Shaping a Minibinder Against a DUF2513 Domain Protein

How does a small helical protein grip a surface that is part oily and part charged? The site on our target, a DUF2513 domain-containing protein from Rhodobacterales, sets helical leucines, alanines and a methionine among basic side chains and an acidic loop. Covering nonpolar atoms is generally favorable, but polar groups that lose their water need new partners.

The target sequence: MKRDDDYIRRMLLALELADDPYLAASQETNSMSASEVKKNYHIALLCDAGFMKRHSETRFRMTNQGHDYVLSIEDDGVWDQTKKSAAQVGGVALGLMKDIALGYVKQKLVGLGIPVE

The starting binder, 94 residues long: DFRERLDKIVEKYPDPDIMIQILADQIRRIREEGEEEEEEGGSEEVKREVLDKIIKLIKKFLKVTSDPEAKKEIKRLLEEVKSIREEVEEEISS

This is the structural model for those sequences.
């Protein structure tokens, strides 16, 4: 199963909408649905990247690094540009996705006349 | 009884997108918190408050969802929860 960066973005954005900060992993069984397998896999990838952390046996929370990533990719235009840049080289690590997105956020701020270094 | 109806509504969705999965998990959490308050002496007012929290949450998800299929599923869920909310309001008024 390949990493789905749009899926990750939707997952992280959704987690910020609710008052409960935890995402429940599905039980590991032989009868897991395709969506349950995909969710657990991406939770694992986000933990590996330091964007999520296990809270309990089945509950995971976003780390501050994960929140910073969400902030960088929240704008649809920034997200579009970030994806296009990563695709030119066949995909990149999640940490580099964040760095690319921050670059486009800075460009947008400059275009609005907001000083950035 | 409305707890079983709410469970059936959430269970209707086939293999859902992550937005729906998270929304469903959050709805279950709000319902579980409401069940704890009911045990501590709340009843019809707690049911209304639970449903209002759930409706507010669904509306938040609907505003940020751009995928047409997910948006359609979230709209269906919203209308079903609103129907349950109307039933609870009629019970309070009777």
């Amino acid at each position: 199963m390949k990493r789905d960066d749009d899926y990750i973005r939707r997952m992280l954005l959704a987690l910020e909408l609710a008052d409960d900060p935890y995402l429940a992993a599905s039980q590991e069984t032989n009868s897991m649905s395709a969506s349950e397998v995909k969710k657990n896999y991406h939770i694992a990838l986000l933990c590996d990247a330091g964007f999520m952390k296990r809270h309990s046996e089945t509950r995971f929370r976003m780390t501050n690094q994960g929140h910073d990533y969400v902030l960088s990719i929240e704008d649809d235009g920034v997200w579009d540009q970030t994806k296009k840049s990563a695709a030119q080289v066949g995909g990149v690590a999640l940490g580099l996705m964040k760095d690319i997105a921050l670059g486009y956020v800075k460009q947008k701020l400059v275009g609005l006349g907001i000083p950035v270094e | 009884d409305f707890r079983e109806r709410l469970d059936k509504i959430v269970e209707k969705y086939p293999d859902p997108d992550i937005m729906i999965q998270i929304l469903a998990d959050q709805i279950r959490r709000i319902r579980e918190e409401g069940e704890e308050e009911e045990e501590e002496g709340g009843s019809e007012e707690v049911k209304r408050e639970v449903l209002d929290k759930i409706i507010k949450l669904i509306k938040k998800f609907l505003k940020v969802t751009s995928d047409p299929e997910a948006k359609k599923e979230i709209k269906r869920l919203l209308e079903e929860v609103k129907s349950i909310r109307e039933e609870v309001e009629e019970e309070i008024s009777s």

Every structure here is computed, and every verdict on binding is a prediction, not a measurement. Each round edits the best binder so far, the parent, which stays in place unless a variant improves on it.

Q: In what direction, if any, would I18M+Q21L move predicted binding to the target?

A: Sharply downward. In the parent, Ile18 on the binder's second helix nestles among target Tyr7, Arg10, Met11 and Lys39, while binder Gln21 only grazes the site. The variant has no reliable bound position. Flexible methionine may fill that niche less well than branched isoleucine, but either edit could be responsible.

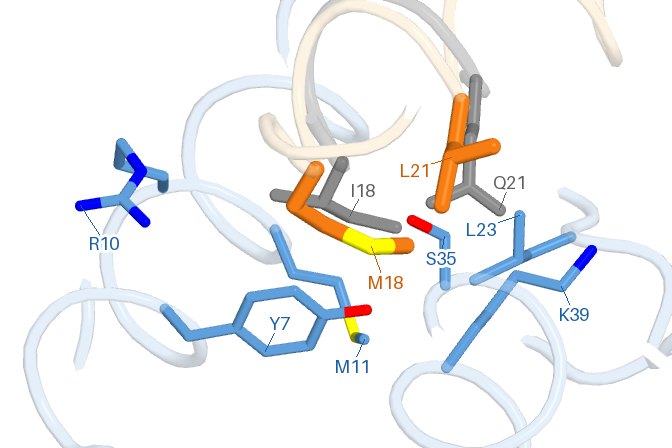
I18M+Q21L near target Tyr7, Arg10, Met11 and Lys39, with old side chains gray, new ones orange and target residues blue. Here and below, any dashes link polar atoms that lie close in one sampled model; the text counts only contacts that most of the models share.

Q: Is predicted binding gained or reduced with M19W+I22L?

A: Greatly reduced. On the second helix, binder Met19 lies against target Arg10 and Ala14, and binder Ile22 covers target Met11, Ala14, Leu15 and Leu23. After the edits, no convincing complex emerges. Tryptophan adds bulk and leucine shifts a branch point, so either may spoil a close fit.

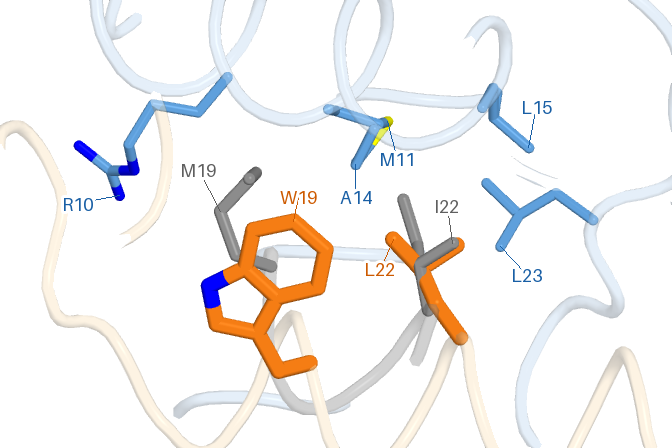
M19W+I22L beside target Arg10, Met11, Ala14, Leu15 and Leu23.

Q: What does I18F+Q26M do to the modelled interaction?

A: It loosens it severely. Binder Gln26, further along the second helix, rests on target Ala18 and hydrogen-bonds to the backbone of target Asp20. Methionine lacks its amide, and phenylalanine may crowd the niche of binder Ile18. The placement becomes too uncertain to show which matters.

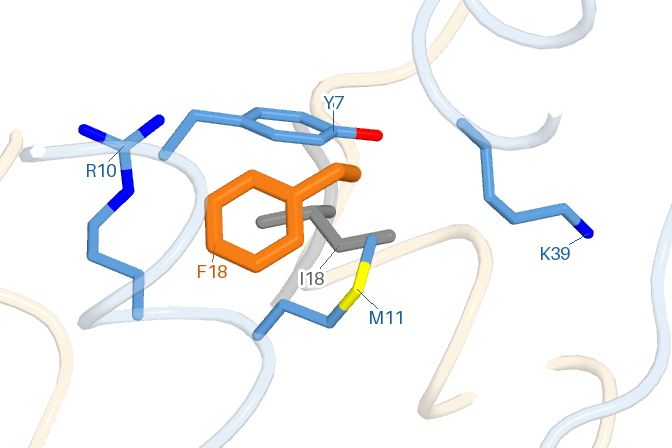
I18F among target Tyr7, Arg10, Met11 and Lys39.

Q: Which way, if any, would D25E+Q26A move computed binding?

A: Far downward. Binder Asp25 only brushes target Ala24 and Lys39, so the more obvious loss is binder Gln26, whose hydrogen bond alanine cannot make. With no dependable arrangement to inspect, though, we cannot rule out harm from the longer acid.

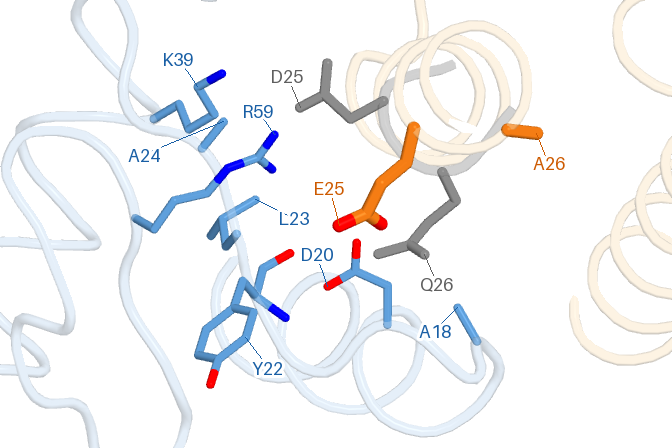
D25E+Q26A, overlaid on the parent's pose, near target Ala18, Asp20, Ala24 and Lys39.

Q: Should we expect binding to be gained or reduced with D25S+L57I?

A: Neither; the prediction is about the same. Binder Ser25 finds no lasting partner. On the third helix, binder Leu57 leans on target Ala18, whereas isoleucine merely skims target Leu17 and Ala18. Binder Gln26 adds a hydrogen bond to the backbone of target Asp19, perhaps offsetting these small losses.

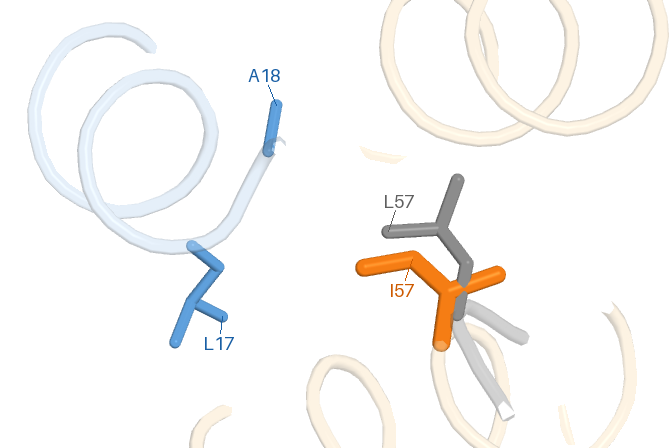
L57I beside target Leu17 and Ala18.

Q: Can you say what P16L+F61I does to the predicted interaction?

A: It loosens it. Binder Phe61, on the third helix, covers target Ala14 and Leu17, and the smaller isoleucine keeps neither contact. In the binder's loop, Leu16 loses proline's light touch on target Ser35. Binder Asp15 gives up its hydrogen bonds to that serine, while binder Asp17 bonds to it and loses a salt bridge to target Arg10. Both the missing ring and the loss of proline's stiffness may contribute.

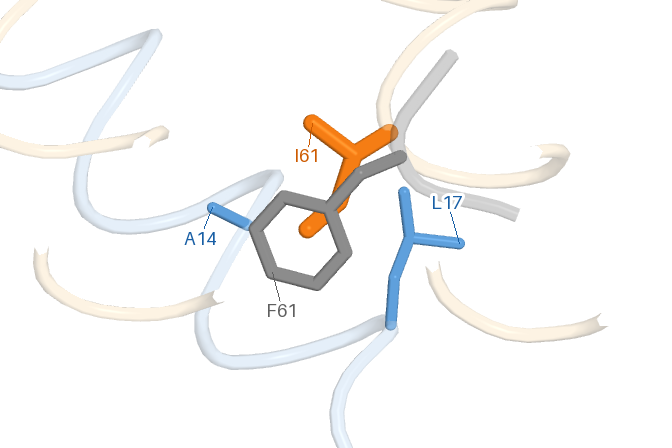
F61I beside target Ala14 and Leu17.

Q: In what direction, if any, would I22T+K60G move modelled binding?

A: Steeply downward. Threonine brings a hydroxyl to the oily patch under binder Ile22. Binder Lys60 hardly reaches target Leu17, but glycine there could destabilize the third helix. Either might explain why the variant cannot be placed with confidence.

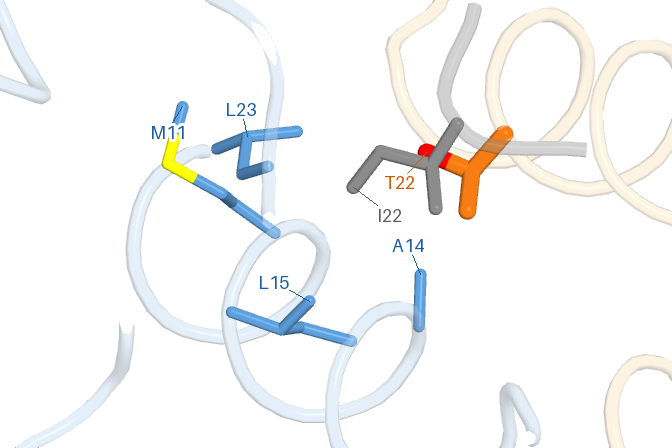
I22T facing target Met11, Ala14, Leu15 and Leu23.

Q: Is computed binding gained or reduced with D15E+F61W?

A: Reduced. Binder Asp15 hydrogen-bonds to target Ser33 and Ser35, while glutamate, one carbon longer, only grazes the latter. Binder Trp61 still covers target Ala14 and Leu17, and binder Lys60 gains contact with that leucine, including a bond to its backbone. The lost serine bonds seem the likelier cause, although tryptophan is not tested alone.

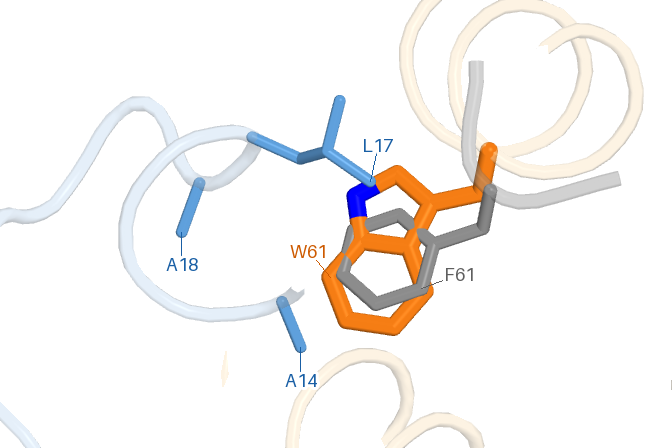
F61W near target Ala14, Leu17 and Ala18.

Q: What is I18Y+I22F expected to do to the interaction?

A: Loosen it drastically. These two binder isoleucines together span the target surface from Tyr7 to Leu15, and with rings in their place no trustworthy complex appears. This surface may lack room for aromatic side chains.

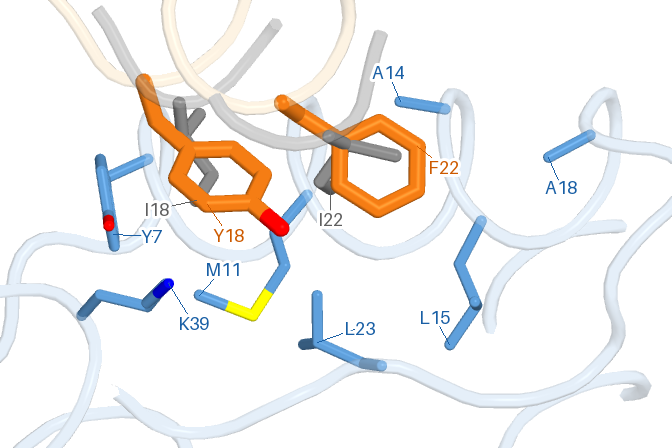
I18Y+I22F near target Tyr7, Met11, Ala14, Leu15 and Leu23.

Q: Where, if anywhere, would I22W+F61V move predicted binding?

A: A long way downward. Tryptophan may overfill the seat of binder Ile22, while valine may fall short of target Ala14 and Leu17, which binder Phe61 reaches. This is inference, since the variant's position is unresolved.

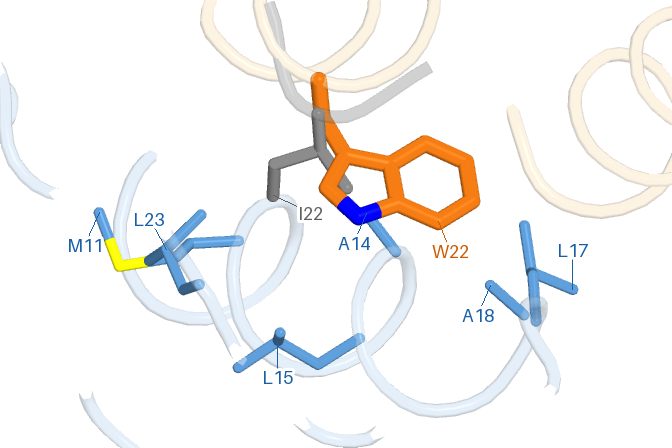
I22W facing target Met11, Ala14, Leu15 and Leu23.

Q: Is modelled binding gained or reduced with M19V+L57M?

A: Neither; it is essentially unchanged. Binder Val19 keeps methionine's contact with target Arg10 but not with Ala14, and binder residue 57 shifts from target Ala18 to Asp19. Binder Gln26 and Lys60 add hydrogen bonds to the target backbone. Both edited positions seem to allow some variety.

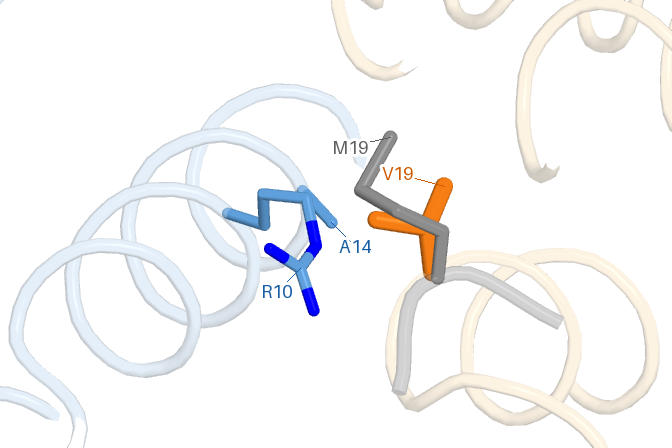
M19V beside target Arg10 and Ala14.

Q: What does D15Q+I22A do to the computed interaction?

A: It loosens it greatly. Alanine offers just a methyl group to the patch that binder Ile22 covers, and glutamine lengthens and neutralizes binder Asp15, the partner of the target's serines. No credible docking remains, and both edits may share the blame.

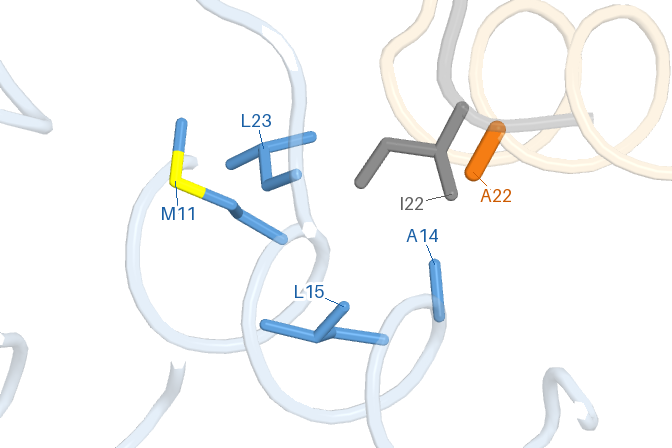
I22A facing target Met11, Ala14, Leu15 and Leu23.

Q: In what direction, if any, would D25Q+V64I move predicted binding?

A: Upward. Where aspartate made only glancing contact, binder Gln25 hydrogen-bonds to the backbone of target Ala24. On the third helix, binder Ile64 keeps valine's contact with target Leu17 and extends to Leu13, while binder Lys60 settles against target Leu17. A longer, neutral amide and an extra nonpolar carbon may each help. Both edits pass into the new parent.

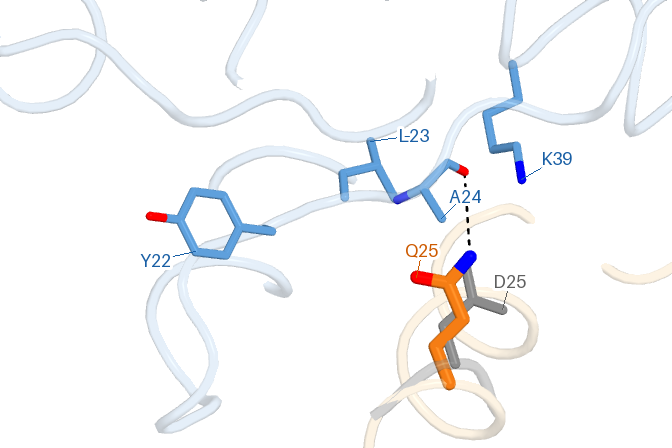
D25Q near target Tyr22, Leu23, Ala24 and Lys39.

Q: Is expected binding gained or reduced with D15Q+I64Y?

A: Reduced. Binder Gln15 loses aspartate's hydrogen bonds to target Ser35, as glutamate did, suggesting that length matters here. Binder Tyr64 holds target Leu17 but lets go of Leu13, and binder Gln25 loses its bond to target Ala24.

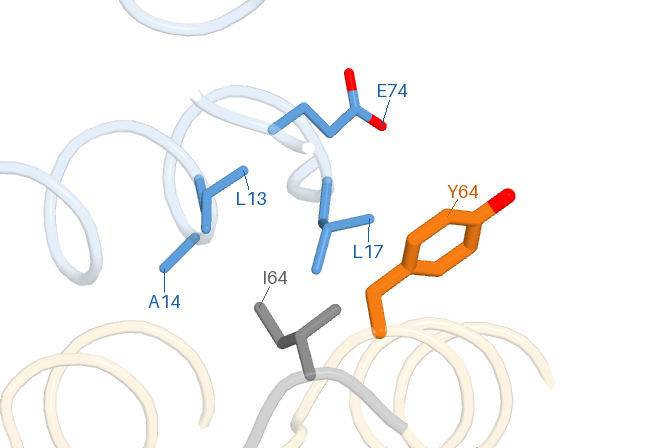
I64Y near target Leu13, Ala14, Leu17 and Glu74.

Q: Can you say what M19E+Q26N does to the modelled interaction?

A: It tightens it. Binder Glu19 lies along target Arg10 as methionine did, and adds a salt bridge. Binder Asn26 gives up glutamine's packing but bonds to the backbone of target Asp19 as well as Asp20. Elsewhere, binder Gln25 bonds to target Asp20 and the backbone of binder Pro16 to target Ser35, although binder Ile22 slips off target Met11. Charge pairing and a shorter amide are both plausible causes, and both edits are carried forward.

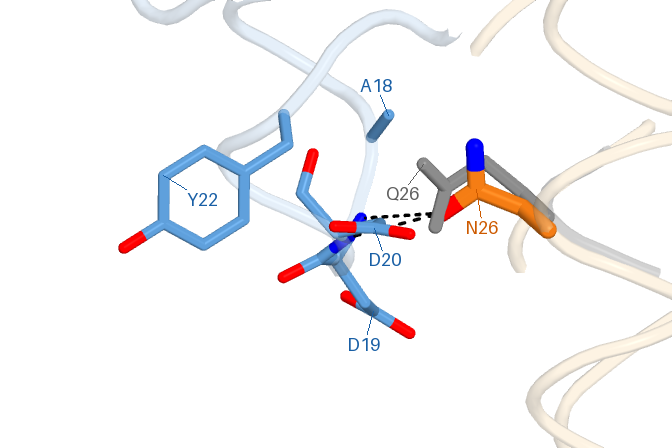
Q26N beside target Ala18, Asp19, Asp20 and Tyr22.

Q: Which way, if any, would R29H+I30N move computed binding?

A: Upward. On the second helix, binder His29 lies against target Asp19 and Asp20, giving up arginine's bond to the target backbone. Binder Asn30 touches and hydrogen-bonds to target Asp19, which isoleucine scarcely reached; an amide probably makes a better neighbor for that acid. Binder Ile22 also regains target Met11, and binder Ile64 reaches target Ala14. The pair joins the parent.

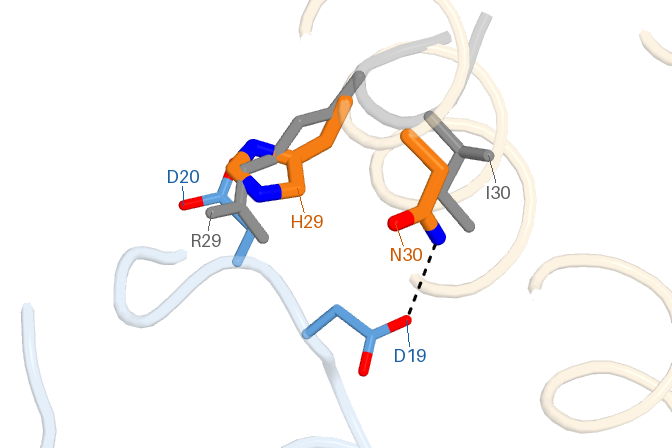
R29H+I30N beside target Asp19 and Asp20.

Q: Is predicted binding gained or reduced with K53Y+L57V?

A: Reduced. On the third helix, binder Tyr53 turns lysine's faint contact with target Asp19 into packing and a hydrogen bond, and binder Asn26 gains a bond there too. Yet binder His29 and Asn30 stop resting on that aspartate, and binder Val57 loses leucine's light touch on target Leu17 and Ala18. The new contacts may be displacing more useful ones.

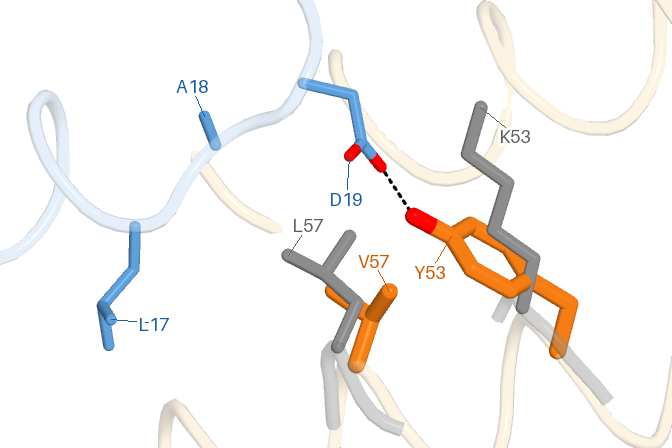
K53Y+L57V near target Leu17, Ala18 and Asp19.

Q: What does H29L+L57I do to the predicted interaction?

A: It loosens it greatly. Binder Leu29 still lies against target Asp19 and Asp20, and binder residue 57 stays marginal. Binder Asn30 and Lys60 lose packing, while binder Gln21 and Phe61 gain contacts, so these shifts hardly explain so large a drop. Since L57I was tolerated in an earlier parent, the likelier problem is an oily leucine covering carboxylates it cannot hydrogen-bond to.

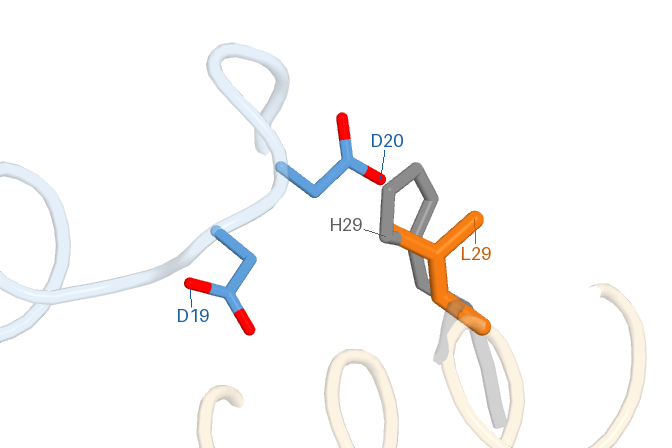
H29L beside target Asp19 and Asp20.

The best design overall carries M19E+D25Q+Q26N+R29H+I30N+V64I. It is predicted to bind far better than the start, with a confidently modelled interface.

Its sequence: DFRERLDKIVEKYPDPDIEIQILAQNIRHNREEGEEEEEEGGSEEVKREVLDKIIKLIKKFLKITSDPEAKKEIKRLLEEVKSIREEVEEEISS

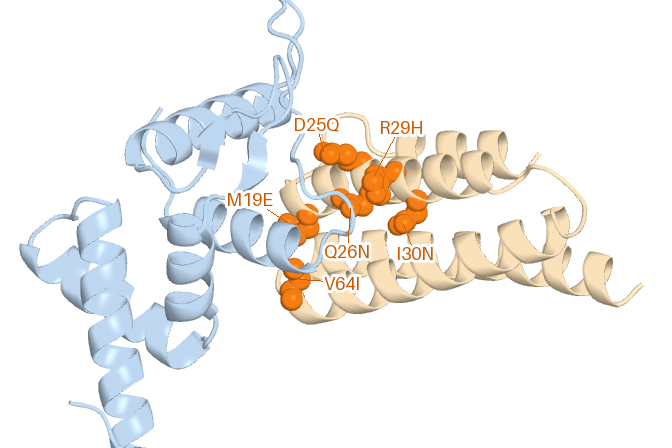
The whole final complex, with the target pale blue, the binder pale orange and side chains that differ from the start as orange spheres.

So what does this target want? The predictions favor a closely fitted nonpolar center: binder Ile18 among target Tyr7, Arg10, Met11 and Lys39, binder Ile22 over target Met11, Ala14, Leu15 and Leu23, and binder Phe61 and Ile64 around target Leu17. At one edge they favor acids, with the short binder Asp15 at target Ser33 and Ser35, and binder Asp17 and Glu19 at target Arg10. Along the target loop from Asp19 to Ala24, they favor polar binder residues: Gln25, Asn26, His29 and Asn30.

Because the edits come in pairs, advice on any single position is inference. Still, the predictions argue against replacing binder Ile18 or Ile22, even with close relatives, and against lengthening binder Asp15, removing the amide at 26 or exchanging the phenylalanine at 61. They also disfavor tyrosine at binder position 64 and an oily side chain at 29, where the binder faces the acidic loop.